The binder covered a surface of the target, a Terrabacteria monooxygenase or possibly one domain of it, made of several strands, their neighbouring loops and a short stretch of helix. All structures and binding outcomes described here came from a model, and none was measured.

Target sequence: MDHPVGPVLRMCDEVESVVAAIRDDNPDIDIDVVDRGSYVRVQGPGRVRVTEASLQRHLGPAFELRSLQTMLSSFAGRIHTSSDEISWEWATKREGARA

Starting minibinder, 94 residues: EEDDEDDEDDPEFFPKSRSIAAAQVAGLMIYMARKRGGSLRISKKKLFRIGYRIYKRAKRRVRRLRRRNPNLSEGELIDRYNDYKVEDVLKAIQ

Modelled complex:
Amino acid sequence: MDHPVGPVLRMCDEVESVVAAIRDDNPDIDIDVVDRGSYVRVQGPGRVRVTEASLQRHLGPAFELRSLQTMLSSFAGRIHTSSDEISWEWATKREGARA
Amino acid sequence: EEDDEDDEDDPEFFPKSRSIAAAQVAGLMIYMARKRGGSLRISKKKLFRIGYRIYKRAKRRVRRLRRRNPNLSEGELIDRYNDYKVEDVLKAIQ
Repeated sequence: MDHPVGPVLRMCDEVESVVAAIRDDNPDIDIDVVDRGSYVRVQGPGRVRVTEASLQRHLGPAFELRSLQTMLSSFAGRIHTSSDEISWEWATKREGARA
Repeated sequence: EEDDEDDEDDPEFFPKSRSIAAAQVAGLMIYMARKRGGSLRISKKKLFRIGYRIYKRAKRRVRRLRRRNPNLSEGELIDRYNDYKVEDVLKAIQ
């Protein structure tokens, strides 16, 4: 897989629903899911996104996008957060990452 | 002290926010203690302090690993980073 990016999730009961939301928001790319027991690595090539709308479809309408950030153990690529989505993109070079 | 020293060559996957880094490990500690049938009986402040310490150690070990093994993929480094955190979490919840 070229340029793998995406979240690494703490294992929790919601992981399958989060993965389903990620697949919904990235229908044209292969999403690779590796279960490591205590965490799950979720990666796709180049750019992976997940929206609050898709998370809410799978986790319920009260689920907040910011709760996903507390479920992360780490991630690959550069993370970008807006009011309604989180994405991970391949960094072509040097800094400029959002904190 | 929650301030952390950034390195210009750090992998992108290190959190840029120290409070997020500490919270991620604290959440893992709560989860793994629950999974073993117990609960953590420590203050939120102490939980975050331990979590930050675990994050910093894992970060330092990844920096050393990358220096000694420059051909390792980002995926391998991510896996080792998380493994190091899990290892230390298991010790902390004893």

Round 1 tried R80Y, which came out level with the starting design in the prediction. R80, in binder helix 3, had sat near the like charge of target R36, whereas tyrosine made no lasting contact. Removing that potential repulsion brought no evident benefit, and the start remained the current lead.

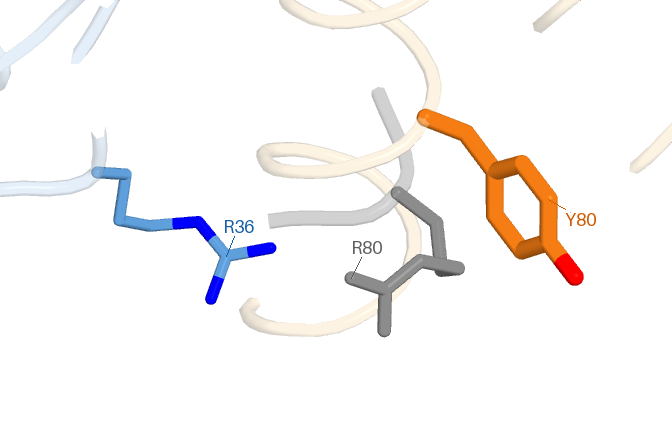
R80Y beside target R36, with the old side chain in gray, the new one in orange and the target in blue. Here and below, any dashes link polar atoms that lie close in one sampled model; the text goes by what most predictions agree on, which may be fewer bonds.

Round 2, K16E/Y81L, was far inferior by the score. The binder's loop residue K16 had no steady partner, while Y81 in helix 3 had rested against target S74. The variant could not be placed reliably on the target, so the charge reversal, the loss of the aromatic ring or both may have been responsible.

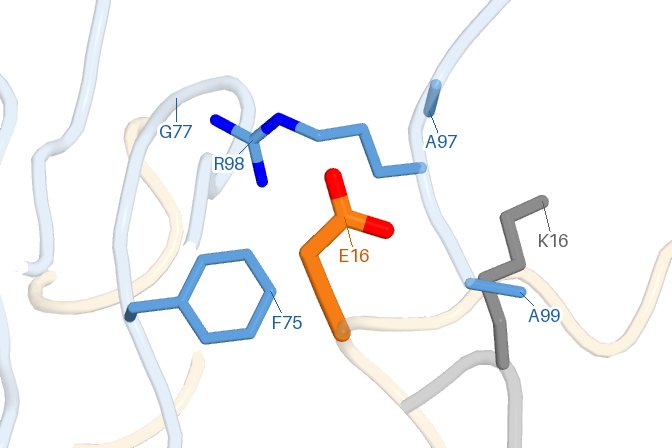
K16E, with the variant laid onto the earlier design's pose, and target F75, G77, A97, R98 and A99.

In round 3, E74Q/N82L came out behind in the prediction. In binder helix 3, E74 had only grazed target A76 and G77, but N82 had packed against target Y39 and hydrogen-bonded to target S73 and S74. A leucine side chain cannot make those bonds, a plausible cost, although the edits were paired and the new binding geometry was uncertain.

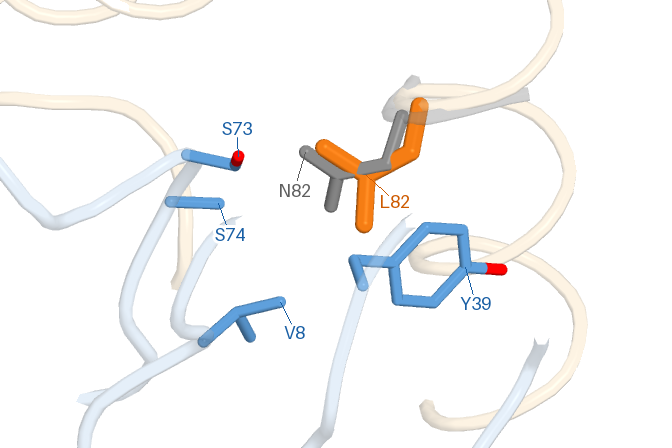
N82L among target V8, Y39, S73 and S74.

Round 4 introduced G75W, which came out far ahead in the prediction and became the current lead. Glycine at this helix 3 position had made no stable contact, whereas tryptophan lay across target P4, V8, R41, Q43 and A76. A sizeable, mostly nonpolar side chain probably helped by covering strand surface that glycine left open. Elsewhere, binder E12, A23 and E74 gained packing against target F75, T70 and A76, respectively. Target R36 lost both its salt bridge with binder D83 and its closeness to binder R80.

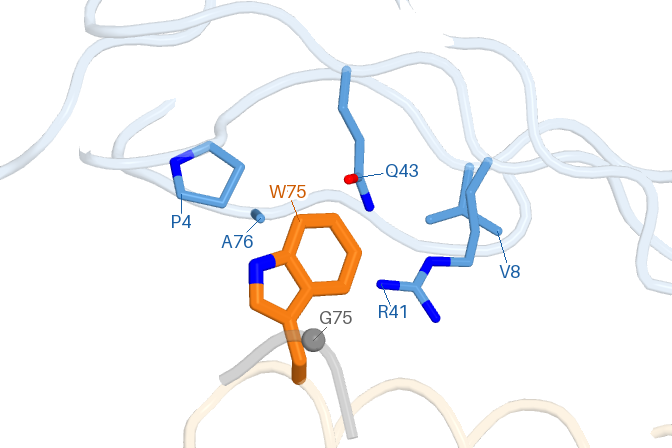
G75W with target P4, V8, R41, Q43 and A76.

Round 5, F13Y/K85R, scored about the same as the current lead and was set aside. In the binder's loop, tyrosine kept phenylalanine's contact with target F75 and added target S74. In helix 3, arginine reproduced lysine's hydrogen bonds to the backbone and side chain of target S73, and binder W75 also reached target V5. Both conservative swaps appeared to preserve the existing roles.

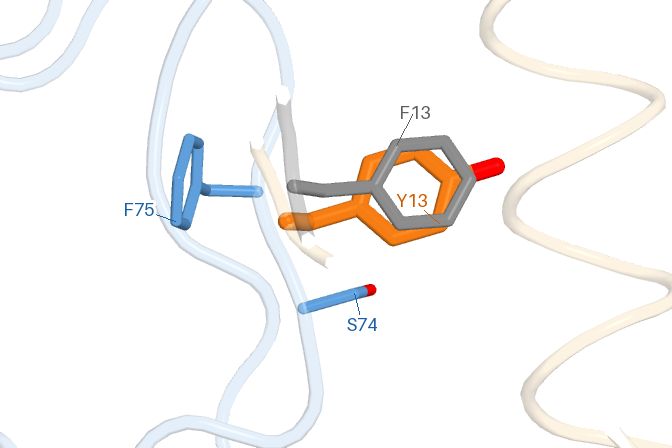
F13Y next to target S74 and F75.

Round 6 tested N82Y/K85S, and the variant fell far behind in the prediction. Both helix 3 residues had hydrogen-bonded to target S73, with N82 also lying against target Y39. No dependable complex was obtained. Tyrosine may have been too bulky, or serine too short, to maintain this polar cluster.

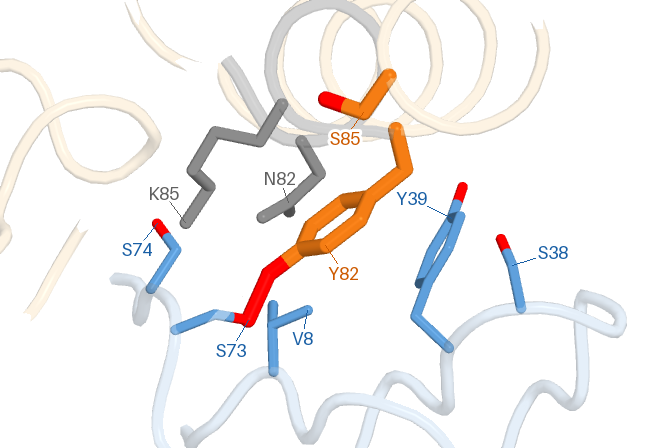
N82Y/K85S with target V8, S38, Y39, S73 and S74.

In round 7, A23S/D79M was far inferior by the score. A23 in binder helix 1 had touched target T70, and D79 in helix 3 had formed salt bridges with target R36 and R41. Taking a carboxylate away from these arginines seemed the likelier cause, but the edits were not separated and the model settled on no clear arrangement.

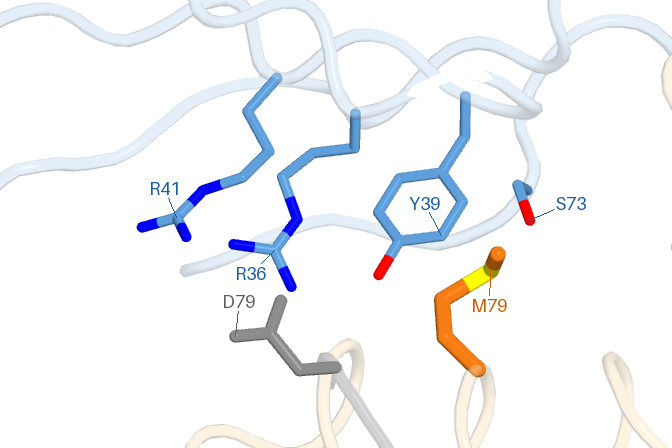
D79M, with the variant laid onto the earlier design's pose, and target R36, Y39, R41 and S73.

Round 8, Q24H/D83E, came out behind in the prediction. Q24 in binder helix 1 had hydrogen-bonded to the backbone of target Q69 and L72. Histidine bonded to the backbone of target T70 instead and leaned on target R10 and S73. In helix 3, D83E traded a hydrogen bond to target Y39 for a salt bridge with target R36. Binder E12, F13 and A23 lost packing contacts, suggesting a less favourable fit that could not be assigned to either edit.

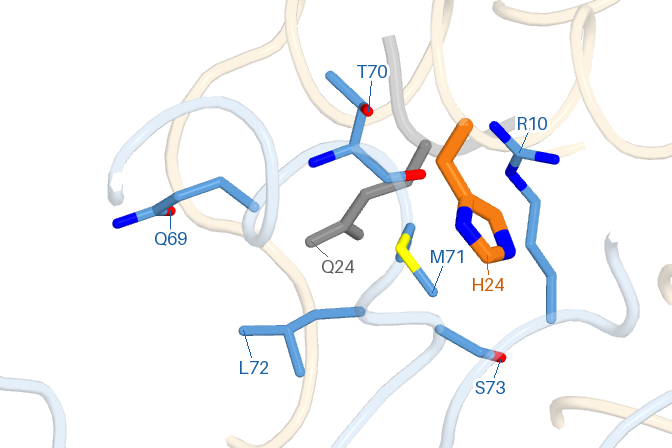
Q24H with target R10, Q69, T70, M71, L72 and S73.

Round 9 made the single edit I78M, which was far inferior by the score. Isoleucine in helix 3 had contacted target A76, and methionine extended this to target V8, S74 and F75. Meanwhile, binder E74 lost its packing against target A76 and its hydrogen bond to the backbone of target G77. The contacts did not readily explain so large a drop.

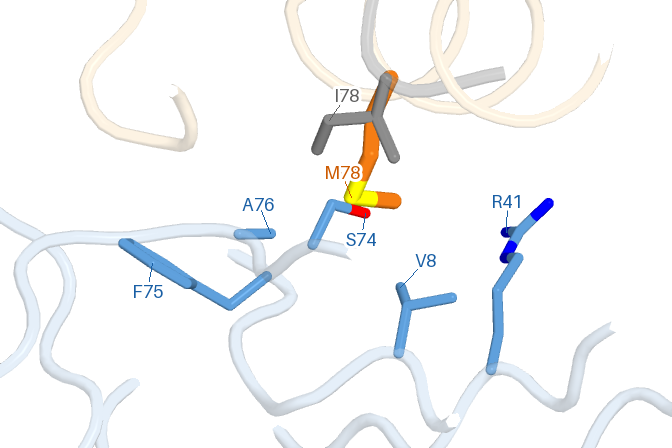
I78M among target V8, R41, S74, F75 and A76.

Round 10 tried Q24N, which was far superior by the score and joined G75W in the current lead. Glutamine had bonded to the backbone of target Q69 and L72. Asparagine, one methylene shorter, hydrogen-bonded to the backbone of target T70, M71 and L72 and to the side chain of target S73. It also packed against target R10 and S73, while its own backbone bonded to that arginine. The shorter amide probably matched the spacing of these polar groups better. Elsewhere, binder F13 exchanged packing against target F75 for a backbone-to-backbone hydrogen bond, and binder E12 lost its packing. Binder W75 reached target V5, and the backbone of binder D79 bonded to target Y39.

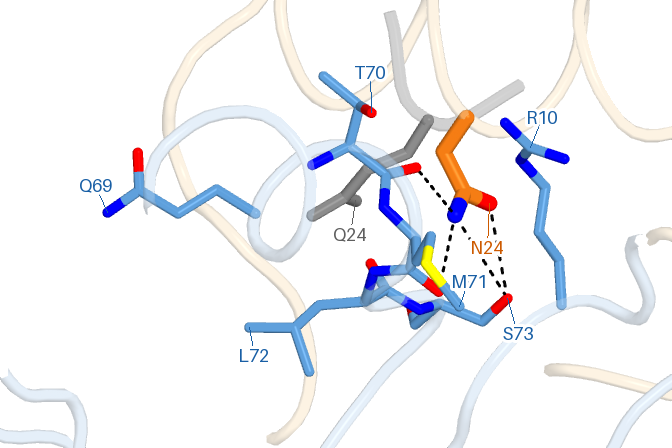
Q24N with target R10, Q69, T70, M71, L72 and S73.

In round 11, E12F left the prediction essentially unchanged and was not kept. Glutamate and phenylalanine both merely brushed the target around F75 from this loop position, though binder F13 regained its packing there. The added ring apparently found little surface to cover.

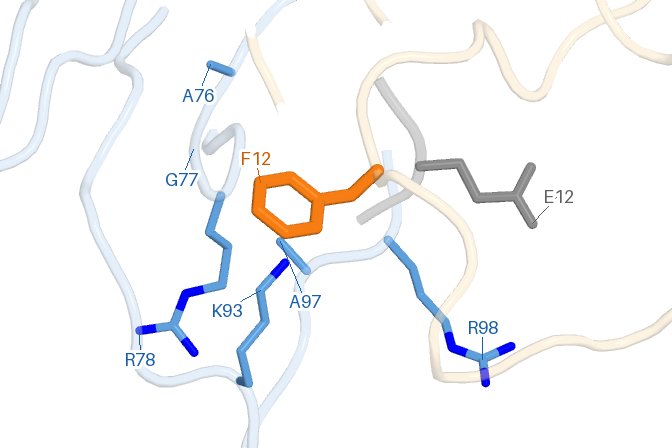
E12F with target A76, G77, R78, K93, A97 and R98.

Round 12, D3L/R34M, roughly tied with the current lead, which stayed in place. Binder loop position 3 had no steady contact before or after. R34 in helix 1 had been in marginal contact with target D13, and methionine lost this, so that charge pair seemed to contribute little.

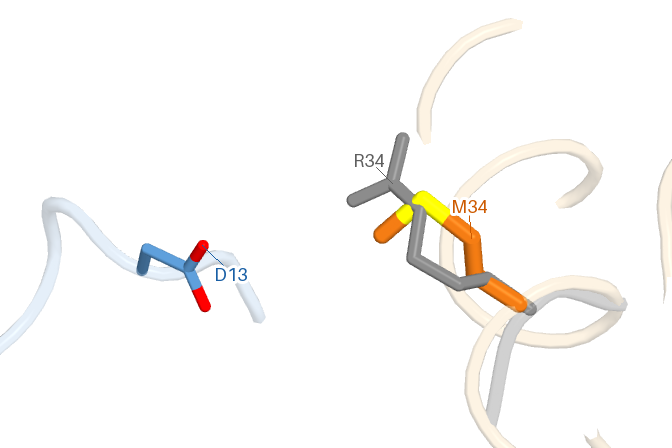
R34M near target D13.

Round 13 tested F13Q/E74I, which came out far behind in the prediction. The binder's loop residue F13 had paired its backbone with that of target F75, and E74 in helix 3 had rested on target A76. Glutamine could in principle keep a backbone bond, but the ring may have helped position the loop. With two edits and no trustworthy placement of the variant, the cause remained open.

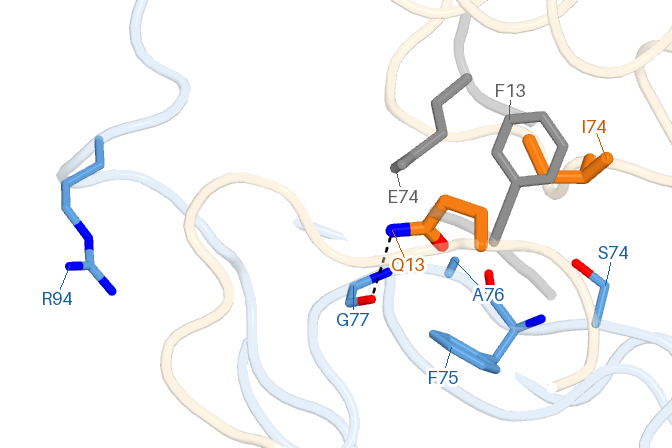
F13Q/E74I with target S74, F75, A76, G77 and R94.

In round 14, E74L/V86T came out ahead in the prediction, and both helix 3 edits entered the current lead. Leucine kept the contact with target A76, offering its methyl group a nonpolar partner in place of a charged one. Valine had packed against target S38 and Y39, while the similarly shaped threonine stayed on S38 and added a hydrogen bond to it. Binder D79 also gained a hydrogen bond to target Y39. Either closer chemical match could have accounted for the gain.

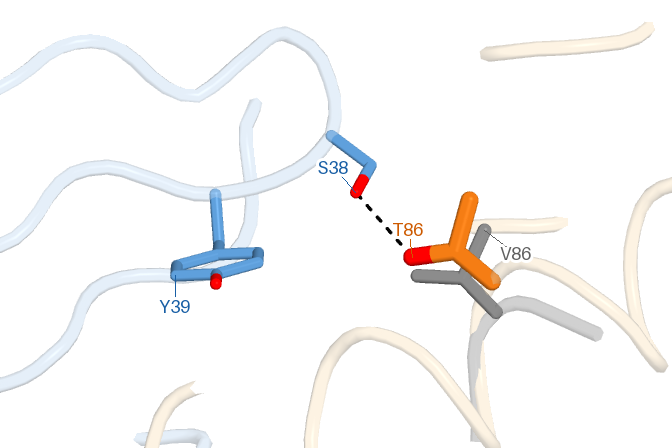
V86T beside target S38 and Y39.

Round 15, P15F/N24Q, was inferior by the score. In the binder's loop, proline had only skimmed target L72 and S73, and phenylalanine packed against both and against target F75. Glutamine at binder position 24 returned to the backbone of target Q69 and L72, giving up asparagine's bonds to target R10, T70 and S73. Binder N82 and K85 gained bonds to target S73. The result agreed with the preference for asparagine in round 10, although the effect of P15F alone was unknown.

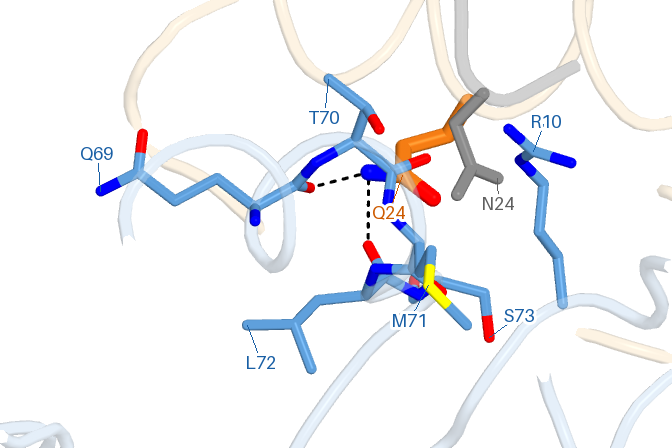
N24Q with target R10, Q69, T70, M71, L72 and S73.

Round 16 introduced D4Y, which made no appreciable difference to the score and was dropped. Neither aspartate nor tyrosine held a contact with the target from this loop near the binder's N terminus.

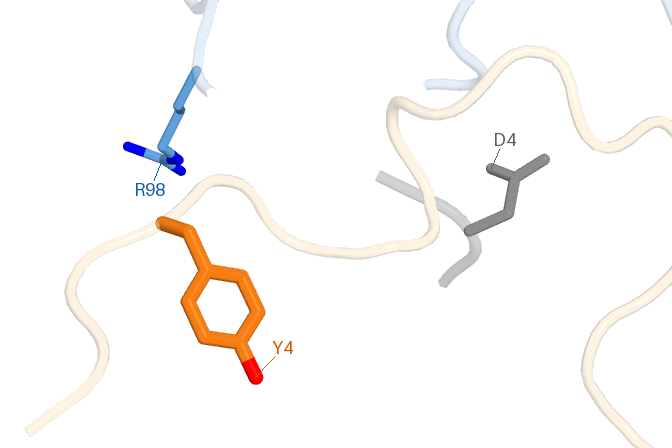
D4Y, with the old binder laid onto the new pose, and target R98.

In round 17, G27S came out even in the prediction and was not carried forward. Glycine in helix 1 had scarcely reached target R10. Serine packed against it, but binder N24 lost its packing against target S73, so the small changes may have offset each other.

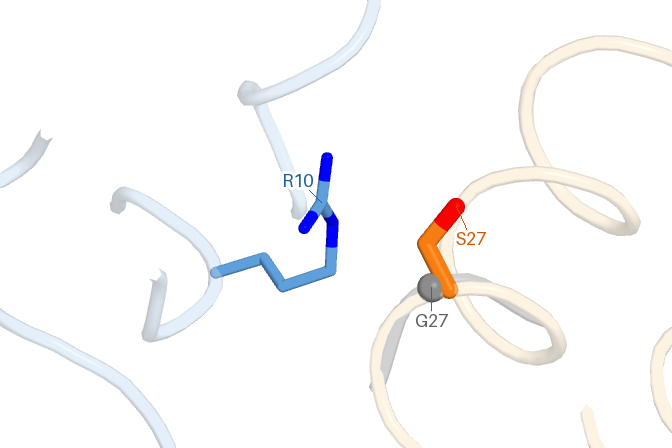
G27S next to target R10.

Round 18, W75M, was on a par with the current lead by the score, and tryptophan was retained. Methionine kept the packing against target R41 and Q43 but lost target P4, V5, V8 and A76, along with a hydrogen bond to the P4 backbone. Binder D79 gained contact with target R36, and binder K85 bonded to the backbone of target S73. Read with round 4, this suggested that covering target R41 and Q43 mattered more than the full reach of the ring.

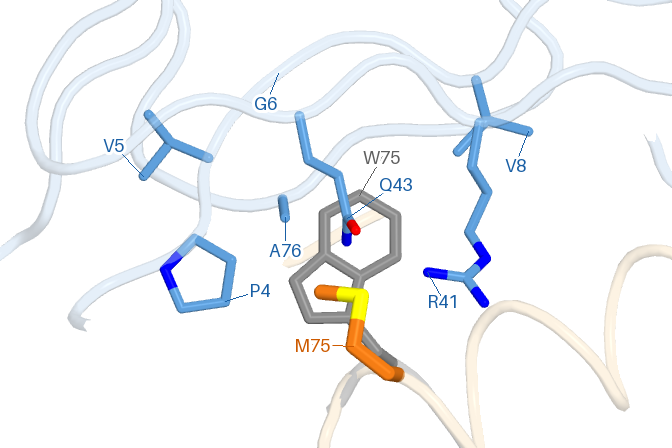
W75M with target P4, V5, G6, V8, R41, Q43 and A76.

Round 19 tried E8D/I78H, which came out neither ahead nor behind and was not adopted. Binder loop position 8 had no stable partner in either form. In helix 3, histidine replaced isoleucine's contact with target A76 by packing against target V8, S74 and F75 and hydrogen-bonding to S74. Losses nearby may have balanced this, as binder L74 left target A76 and binder W75 lost target V8 and its bond to target P4. The contacts left unclear why histidine was tolerated when methionine, in an earlier background, had not been.

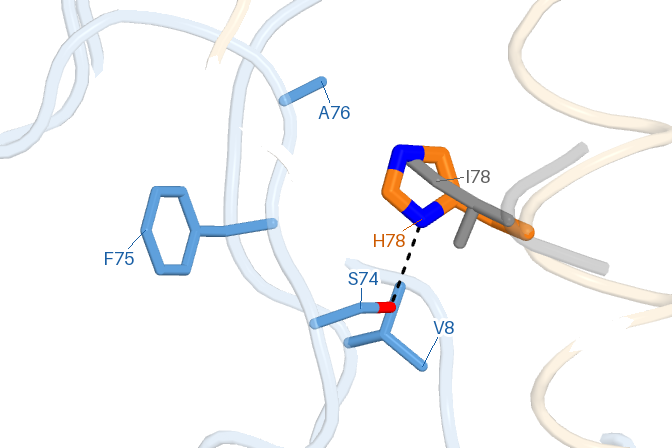
I78H among target V8, S74, F75 and A76.

The best design overall was that of round 14, carrying Q24N/E74L/G75W/V86T. It came out far ahead of the start in the prediction, with a confidently modelled interface.

Final sequence: EEDDEDDEDDPEFFPKSRSIAAANVAGLMIYMARKRGGSLRISKKKLFRIGYRIYKRAKRRVRRLRRRNPNLSLWELIDRYNDYKTEDVLKAIQ

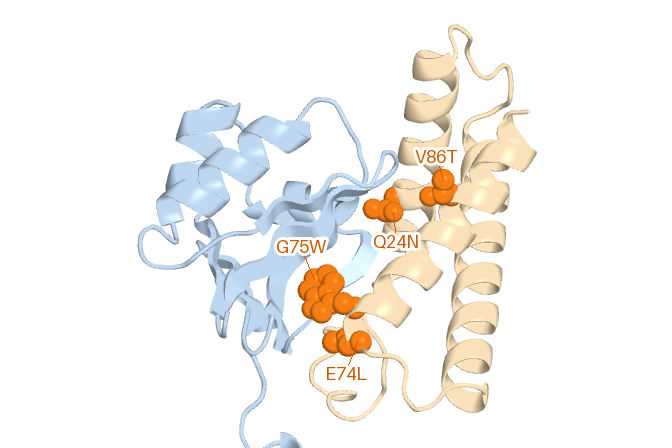
The whole final complex, with the target in pale blue, the binder in pale orange and the side chains that differ from the start as orange spheres.

Against this target, the predictions most clearly favoured two binder features, each isolated by a single edit. One was a sizeable hydrophobic side chain at position 75, tryptophan or methionine, lying over target R41 and Q43. The other was the short amide of asparagine at position 24, among target R10, S73 and the T70 backbone. Leucine at binder position 74 against target A76 and threonine at 86 bonding to target S38 were favoured as a pair.

On the less direct evidence of paired edits, the predictions also favoured keeping the binder's acidic D79 at target R41, its polar N82 at target Y39 and S74, and its aromatic residues at 13 and 81 near target S74. They argued against glycine at binder position 75, glutamine at 24 and methionine in place of I78, and more tentatively against histidine at 24 and leucine or tyrosine at 82. Edits near the binder's N terminus offered no predicted gain, and touching more of the target did not by itself improve predicted binding.